Designing a minibinder against an Avi_7169 family alkylhydroperoxidase domain

A helical phenylalanine, set among histidines and arginines, marks this site on a bacterial alkylhydroperoxidase domain protein of the Avi_7169 family. Every structure and binding outcome here is computed rather than measured.

Target sequence: MTGFTQDRLGWTPWLPPLAEEELTEEHHEALVDRARAASPYFLLLARDPAVLHARTKTDNDIFHNADGGLPRAERELAATATSRRNGCVFCASVHARFASHHSKRPEDVQRLLDQGVGAPQDARWQAVVDAAAALASTPSDLGPEHIDALRDAGLDDLAVSDVIHAAAFFNWANRLMLSLGEPVEEATR

Starting binder, 63 residues: MEKFEKLYERVKESFPEEVVRVAEEILNGGVEMISEFGNVTQDELLAMDDDDLEFFLLDFIEH

Backbone model:
Amino acid sequence: MTGFTQDRLGWTPWLPPLAEEELTEEHHEALVDRARAASPYFLLLARDPAVLHARTKTDNDIFHNADGGLPRAERELAATATSRRNGCVFCASVHARFASHHSKRPEDVQRLLDQGVGAPQDARWQAVVDAAAALASTPSDLGPEHIDALRDAGLDDLAVSDVIHAAAFFNWANRLMLSLGEPVEEATR
Amino acid sequence: MEKFEKLYERVKESFPEEVVRVAEEILNGGVEMISEFGNVTQDELLAMDDDDLEFFLLDFIEH
């Protein structure tokens, strides 16, 4: 049943996550913020705390670096487009909600989820979505024309780099989510 | 007034359990990302509507 949505979803791991009560100080350092222990995904990843720590610091920089060139909404858009292209319903849910929140364009985000990466968007969003989708192909379809479209839409070199890093990171994140468990609908609260 | 106690009480009253956990961590001084966003004050957080506040708090656990 779980199709692409902006609704919050749960996630059921296929490998046993750590129990919260067995977390050590090393695990808490790897979580960065202790509240992440609410997530079965992060508790599963905590089985390799060095990788979890590096992953979380990388994610924080990609989405929260104030010195980056790309606005938050479009970093989330790149993650959403990658996730939609790769079929990661859980990642698409999270990052579509953040893209909608930061852009104030929830209908444009919903159209991406409903119609896929070919959905019509304005020139700037189309350039971002096209680059993310092209990078997700195996082998990659991303070429100089995608970089040119991003520049034509007004992105400087740093912002172009930010699109690519968000998309590339979400190819990794999508594969972890798709390989380690599955999305589920949350009970209504 | 205690640090972030009003935030915690507001969040505990009506927000989902995992968001309450974030507010509890902030109350206990354990949230590293607050310092990365600058020194946000309780008054600034309490001025947010519920939607903006929930998204601010979810940033600590959904990424």

That phenylalanine is target F98. All replacements are in the binder, and each mutant is made from, and compared with, the best design so far.

1. If the I26L, V31I mutant were built, would it beat the starting design at binding? Prediction: probably not; they would be about even. Position 26, in helix 2, makes no steady contact with either side chain. In the loop, I31 rests on target D33, which valine only grazes, without evident benefit. Neither replacement is kept.

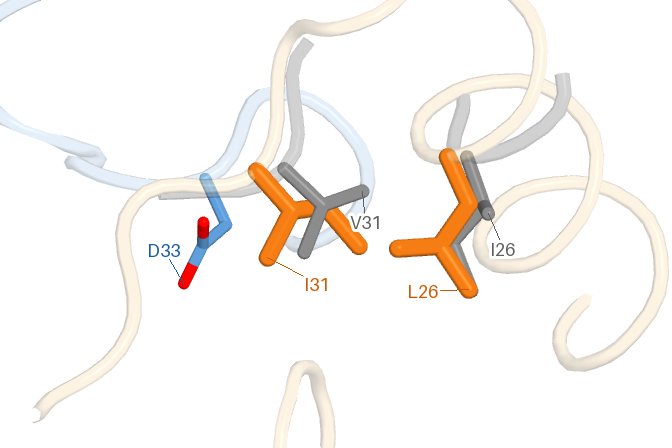
V31I and I26L near target D33, with old side chains gray, new ones orange and target residues blue. The close-ups each come from a single predicted structure, whose polar contacts are dashed; the discussion ignores those that don't recur across predictions.

2. Is the R21I, D59I mutant a stronger or weaker candidate? Prediction: weaker, it seems. In helix 2, I21 touches target A35 but gives up arginine's salt bridge to target E20. In helix 4, I59 still lies against target H64 and F98 but cannot pair with target R72. Losing these charge pairs probably outweighs the new contacts.

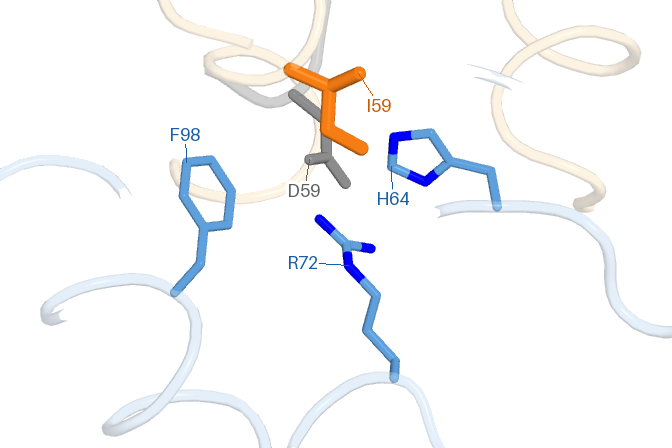
D59I beside target H64, R72 and F98.

3. In a phrase, what do E17Q, E54P and D59E do to binding? Prediction: steep decline. Originally, E17 in helix 2 and E54 in helix 4 only brush the target, while binder D59 pairs with target R72. The mutant has no reliable modelled pose, so contacts cannot explain the result. Proline, lacking a backbone NH, may disrupt helix 4.

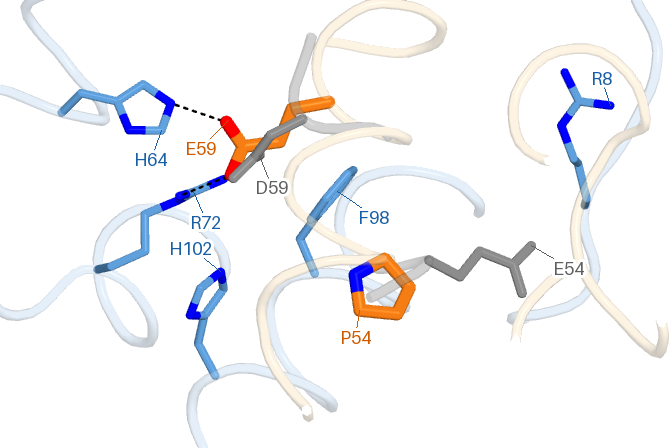
D59E and E54P with target R8, H64, R72 and F98.

4. Does the E25I, E62F mutant bind more tightly or more loosely? Prediction: more tightly. In helix 2, I25 extends glutamate's contact with target R34 to A35, A37 and A38. In helix 4, F62 trades salt bridges to target R8 and R97 for packing against target F90 and V94, retaining F98. Both nonpolar side chains plausibly suit these largely hydrophobic patches, though the pose also shifts. Both are carried forward.

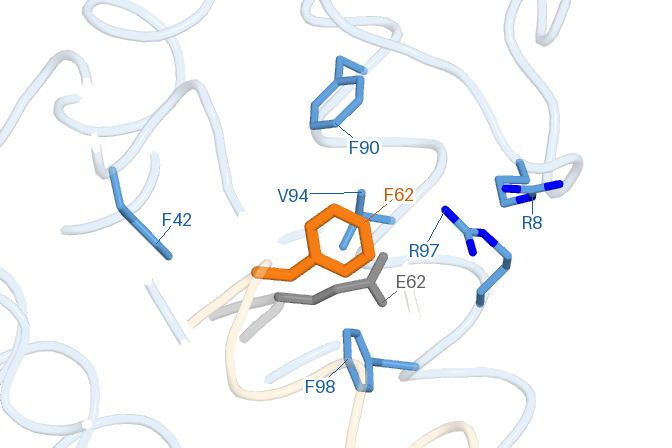
E62F among target R8, F90, V94, R97 and F98.

5. Does the S35R, E36S, D51E mutant gain or lose affinity? Prediction: it gains. Loop position 35, previously without a steady partner, makes a backbone hydrogen bond to target D33. S36 hydrogen-bonds to target D33, R36 and N60, where glutamate merely leaned on D33. In helix 4, the longer E51 keeps aspartate's bond to target H101 and adds a salt bridge to target K104. This richer polar network may explain the gain, and all three are kept.

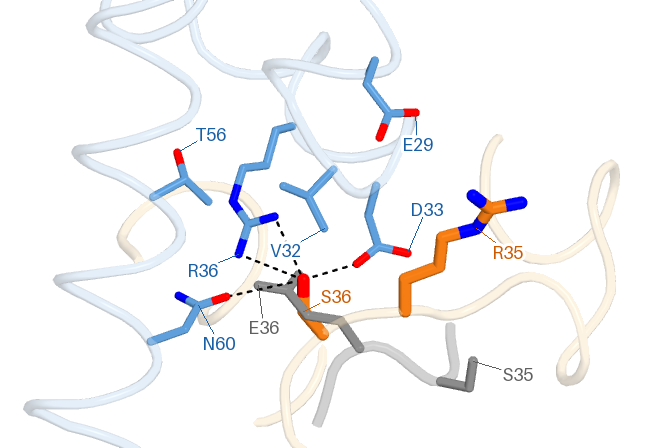
E36S and S35R near target E29, D33, R36 and N60.

6. Would the R21I, F62Q, H63F mutant outdo the best design so far? Prediction: probably not; it would fall far short. I21 forfeits the salt bridge to target E20, and Q62 leaves the hydrophobic patch. At the binder's tip, phenylalanine cannot reproduce H63's hydrogen bonds to target D59 and E76. The pose shifts, and the blame cannot be divided.

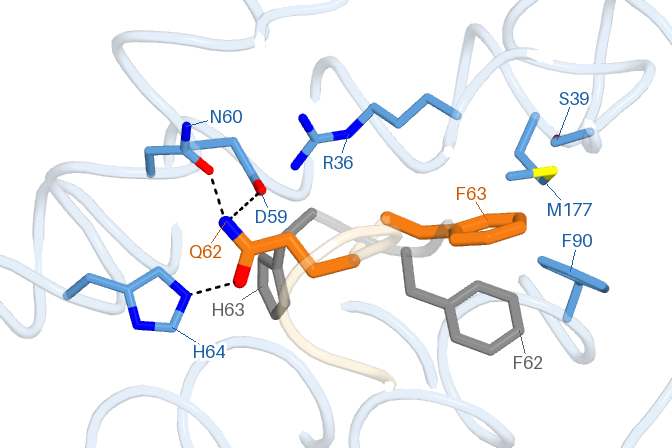
H63F and F62Q with target R36, D59, N60, H64 and F90.

7. Is the I25L, D52Y, F60I mutant a stronger or weaker candidate? Prediction: weaker, apparently. L25 slides from target R34 toward A37 and A38. In helix 4, Y52 only skims target H101, as aspartate does, and I60 exchanges phenylalanine's contact with target D33 for R36. Binder S36 loses hydrogen bonds to target R36 and N60, suggesting that the changes unsettle the loop.

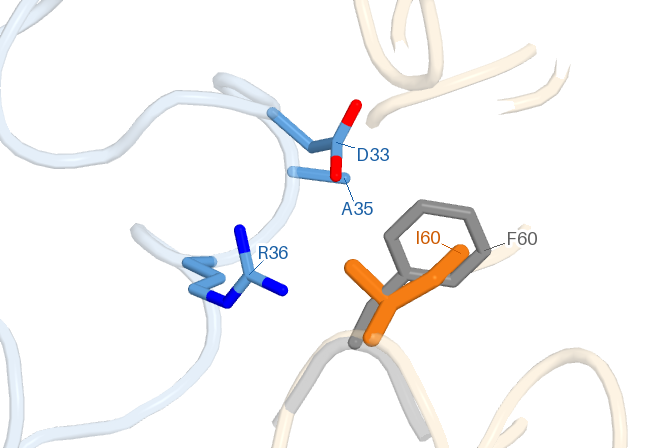
F60I beside target D33, A35 and R36.

8. How do I34R, R35M and E51A affect binding? Prediction: decline. Loop position 34 hardly reaches target D33 either way. M35 loses arginine's backbone bond to that residue, and A51 can neither hydrogen-bond to target H101 nor pair with K104. These missing polar links are the likely cost.

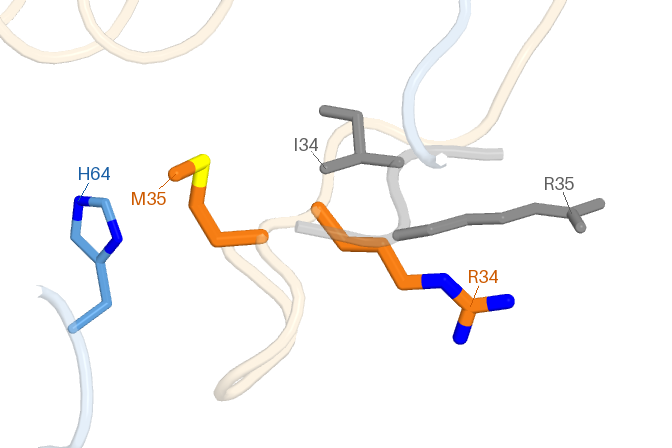
R35M and I34R with target H64, the old binder laid onto the new pose.

9. Does the F60H, H63S mutant hold the target more tightly or more loosely? Prediction: far more loosely. H60 preserves phenylalanine's packing and adds a hydrogen bond to target D33. S63, however, reaches only target H64, abandoning the pocket lined by target D59, F63, E76, H95 and F98. Serine is probably too small to fill it, and the binder's loop loses hydrogen bonds too.

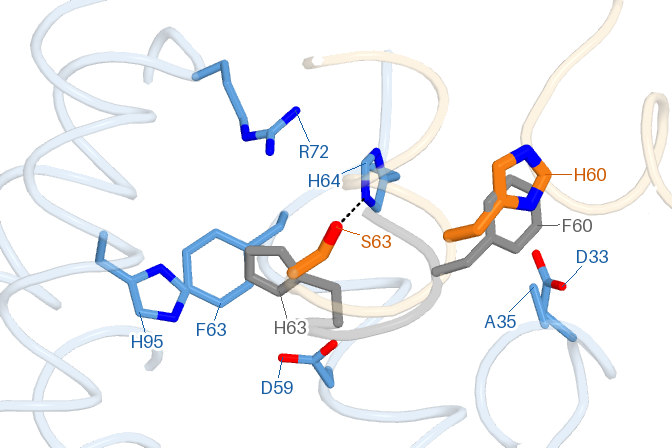
H63S and F60H with target D33, A35, D59, F63, H64 and H95.

10. Does the E18D, D59E mutant gain or lose affinity? Prediction: neither; affinity is about conserved. In helix 2, D18 turns a faint contact with target R8 into a salt bridge. E59 retains aspartate's contacts with target H64, R72 and F98. Either acid seems workable there, which casts suspicion on the other replacements in mutant 3. Neither change is kept.

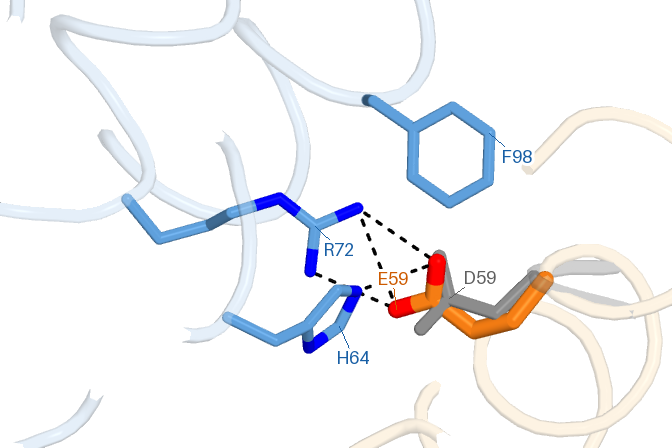
D59E beside target H64, R72 and F98.

11. If built, would the R35Q, E51M, F60Y mutant bind better than the best design so far? Prediction: probably not; it would trail badly. Q35 drops the backbone bond to target D33. M51 still touches target H101 but loses the hydrogen bond and the K104 salt bridge. Y60 packs much as phenylalanine does, so the lost polar links are the more visible explanation.

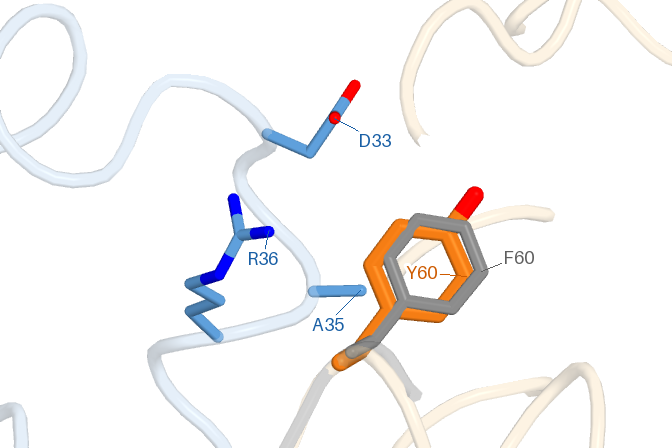
F60Y beside target D33, A35 and R36.

12. Is the D52S, F60K, I61Y mutant a stronger or weaker candidate? Prediction: much weaker, it seems. In helix 4, S52 stays peripheral and Y61 meets target A38 and S39 as isoleucine does. K60 loses the ring's firm seat on target D33 and A35, and binder R35 and S36 lose their backbone bonds to D33. F60 may help brace that loop.

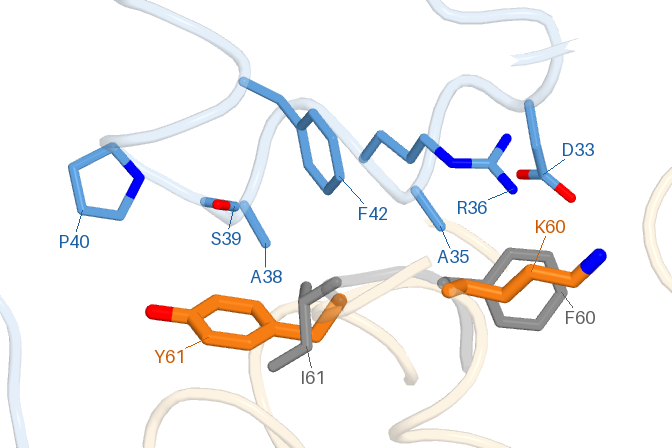
I61Y and F60K with target D33, A35, R36, A38 and S39.

13. Briefly, what do E18V, S36N and L58H do to binding? Prediction: sharp decline. Position 18 remains marginal. N36 keeps a hydrogen bond to target N60 but loses serine's bonds to target D33 and R36, perhaps through its extra bulk. In helix 4, H58 turns to target R8, giving up leucine's contact with target F98. Binder E51 also loses its bond to target H101.

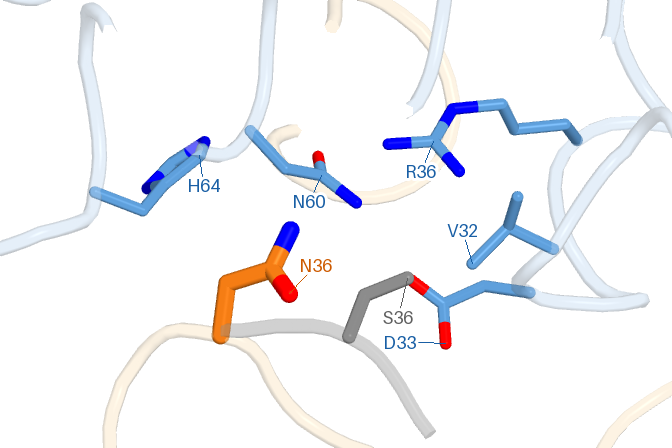
S36N among target D33, R36, N60 and H64.

14. Does the L58V, F60P, H63Y mutant bind more tightly or more loosely? Prediction: much more loosely. The shorter V58 scarcely reaches target F98. P60 retains phenylalanine's partners but may distort helix 4. Y63 occupies histidine's pocket and bonds to target E76 and H95, though no longer to target D59. The loop's backbone bonds to target D33 also vanish, so a filled pocket seems insufficient.

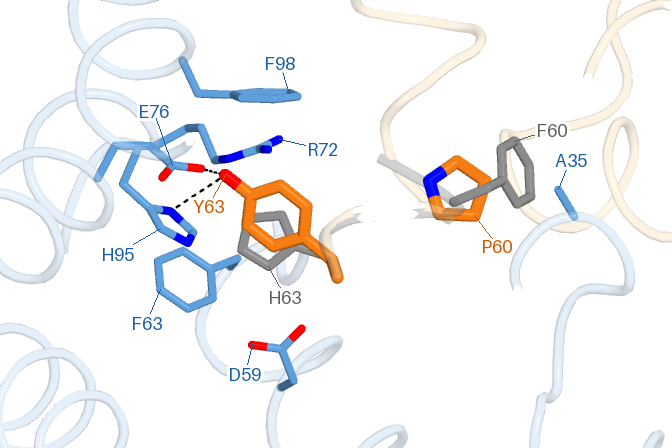
H63Y and F60P with target A35, D59, F63, E76, H95 and F98.

15. Does the P16N, R21K, G29V mutant gain or lose affinity? Prediction: it gains. N16, in a loop, touches target R8 as proline does, and K21 preserves the salt bridge to target E20. In helix 2, V29 rests on target R34, where glycine has no steady contact. That added packing is a plausible cause, though it is not tested alone. All three are carried forward.

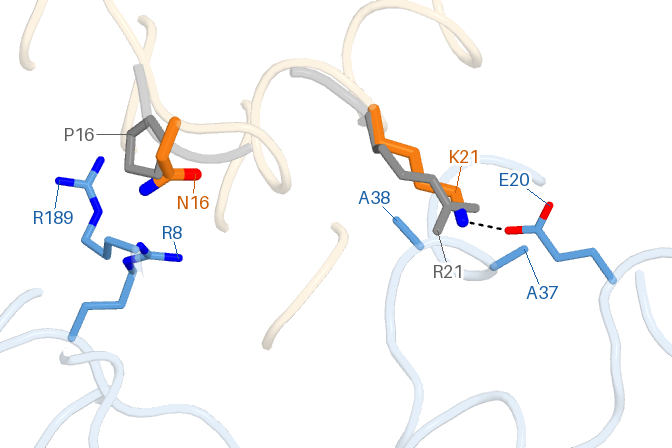
R21K and P16N near target R8, E20 and A38.

16. Would the N16S, I25M mutant beat the best design so far? Prediction: probably not; it would fall short. S16 loosens the contact with target R8. M25, like leucine earlier, leaves target R34 for A37 and A38, hinting that isoleucine's shape fits better. Binder D59 also loses its hydrogen bond to target H64.

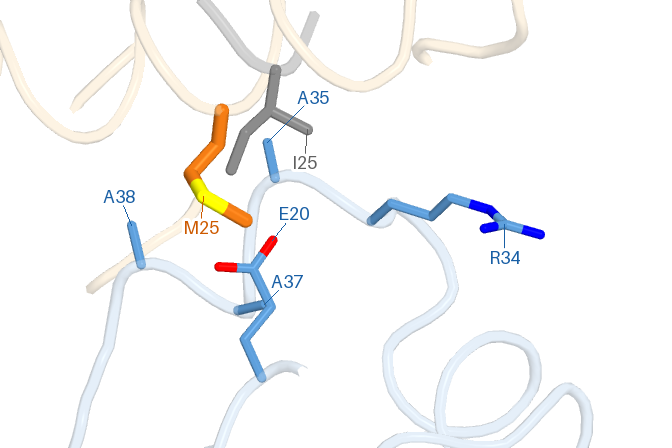
I25M beside target R34, A35, A37 and A38.

17. Is the I26L, I34V, E44D mutant a stronger or weaker candidate? Prediction: neither; it seems equivalent. L26 sits on target A35 as isoleucine now does, position 34 still just grazes target D33, and position 44, in helix 3, has no steady partner. These conservative replacements change little and are not kept.

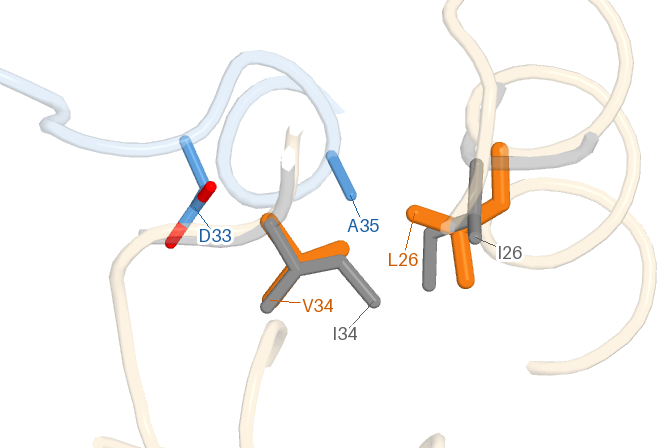
I26L and I34V near target D33 and A35.

18. How do M33Y and Q42K affect binding? Prediction: decline. Loop position 33 only brushes target D33 with either side chain, and position 42, in helix 3, makes no steady contact before or after. The contacts do not explain this result.

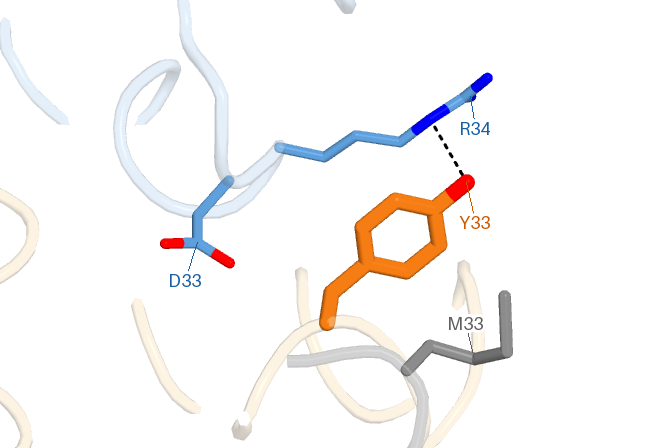
M33Y near target D33 and R34.

The best design overall is mutant 15, which combines P16N, R21K, E25I, G29V, S35R, E36S, D51E and E62F. It has a confidently modelled interface and is predicted to bind far better than the start.

Final sequence: MEKFEKLYERVKESFNEEVVKVAEIILNVGVEMIRSFGNVTQDELLAMDDEDLEFFLLDFIFH

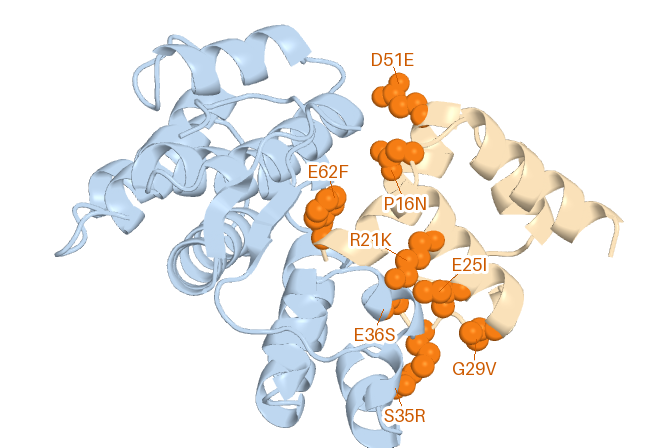
The final complex, with the target pale blue, the binder pale orange and side chains that differ from the start as orange spheres.

The predictions favor a binder that surrounds target F98 with aromatic side chains: F55, F62 reaching target F90 and V94, and H63 hydrogen-bonding to target D59 and E76. They favor an acid at binder position 59 for target R72, glutamate at 51 for target H101 and K104, and a positive charge at 21 for target E20. Along target residues 33 to 36, they favor hydrophobic I25, V29 and F60, with R35 and a small, polar S36 anchoring the binder's loop.

They argue against proline in helix 4, replacing F60 or H63, and removing charge pairs or the loop's hydrogen bonds. Because every mutant combines replacements, these single-position preferences remain inferences.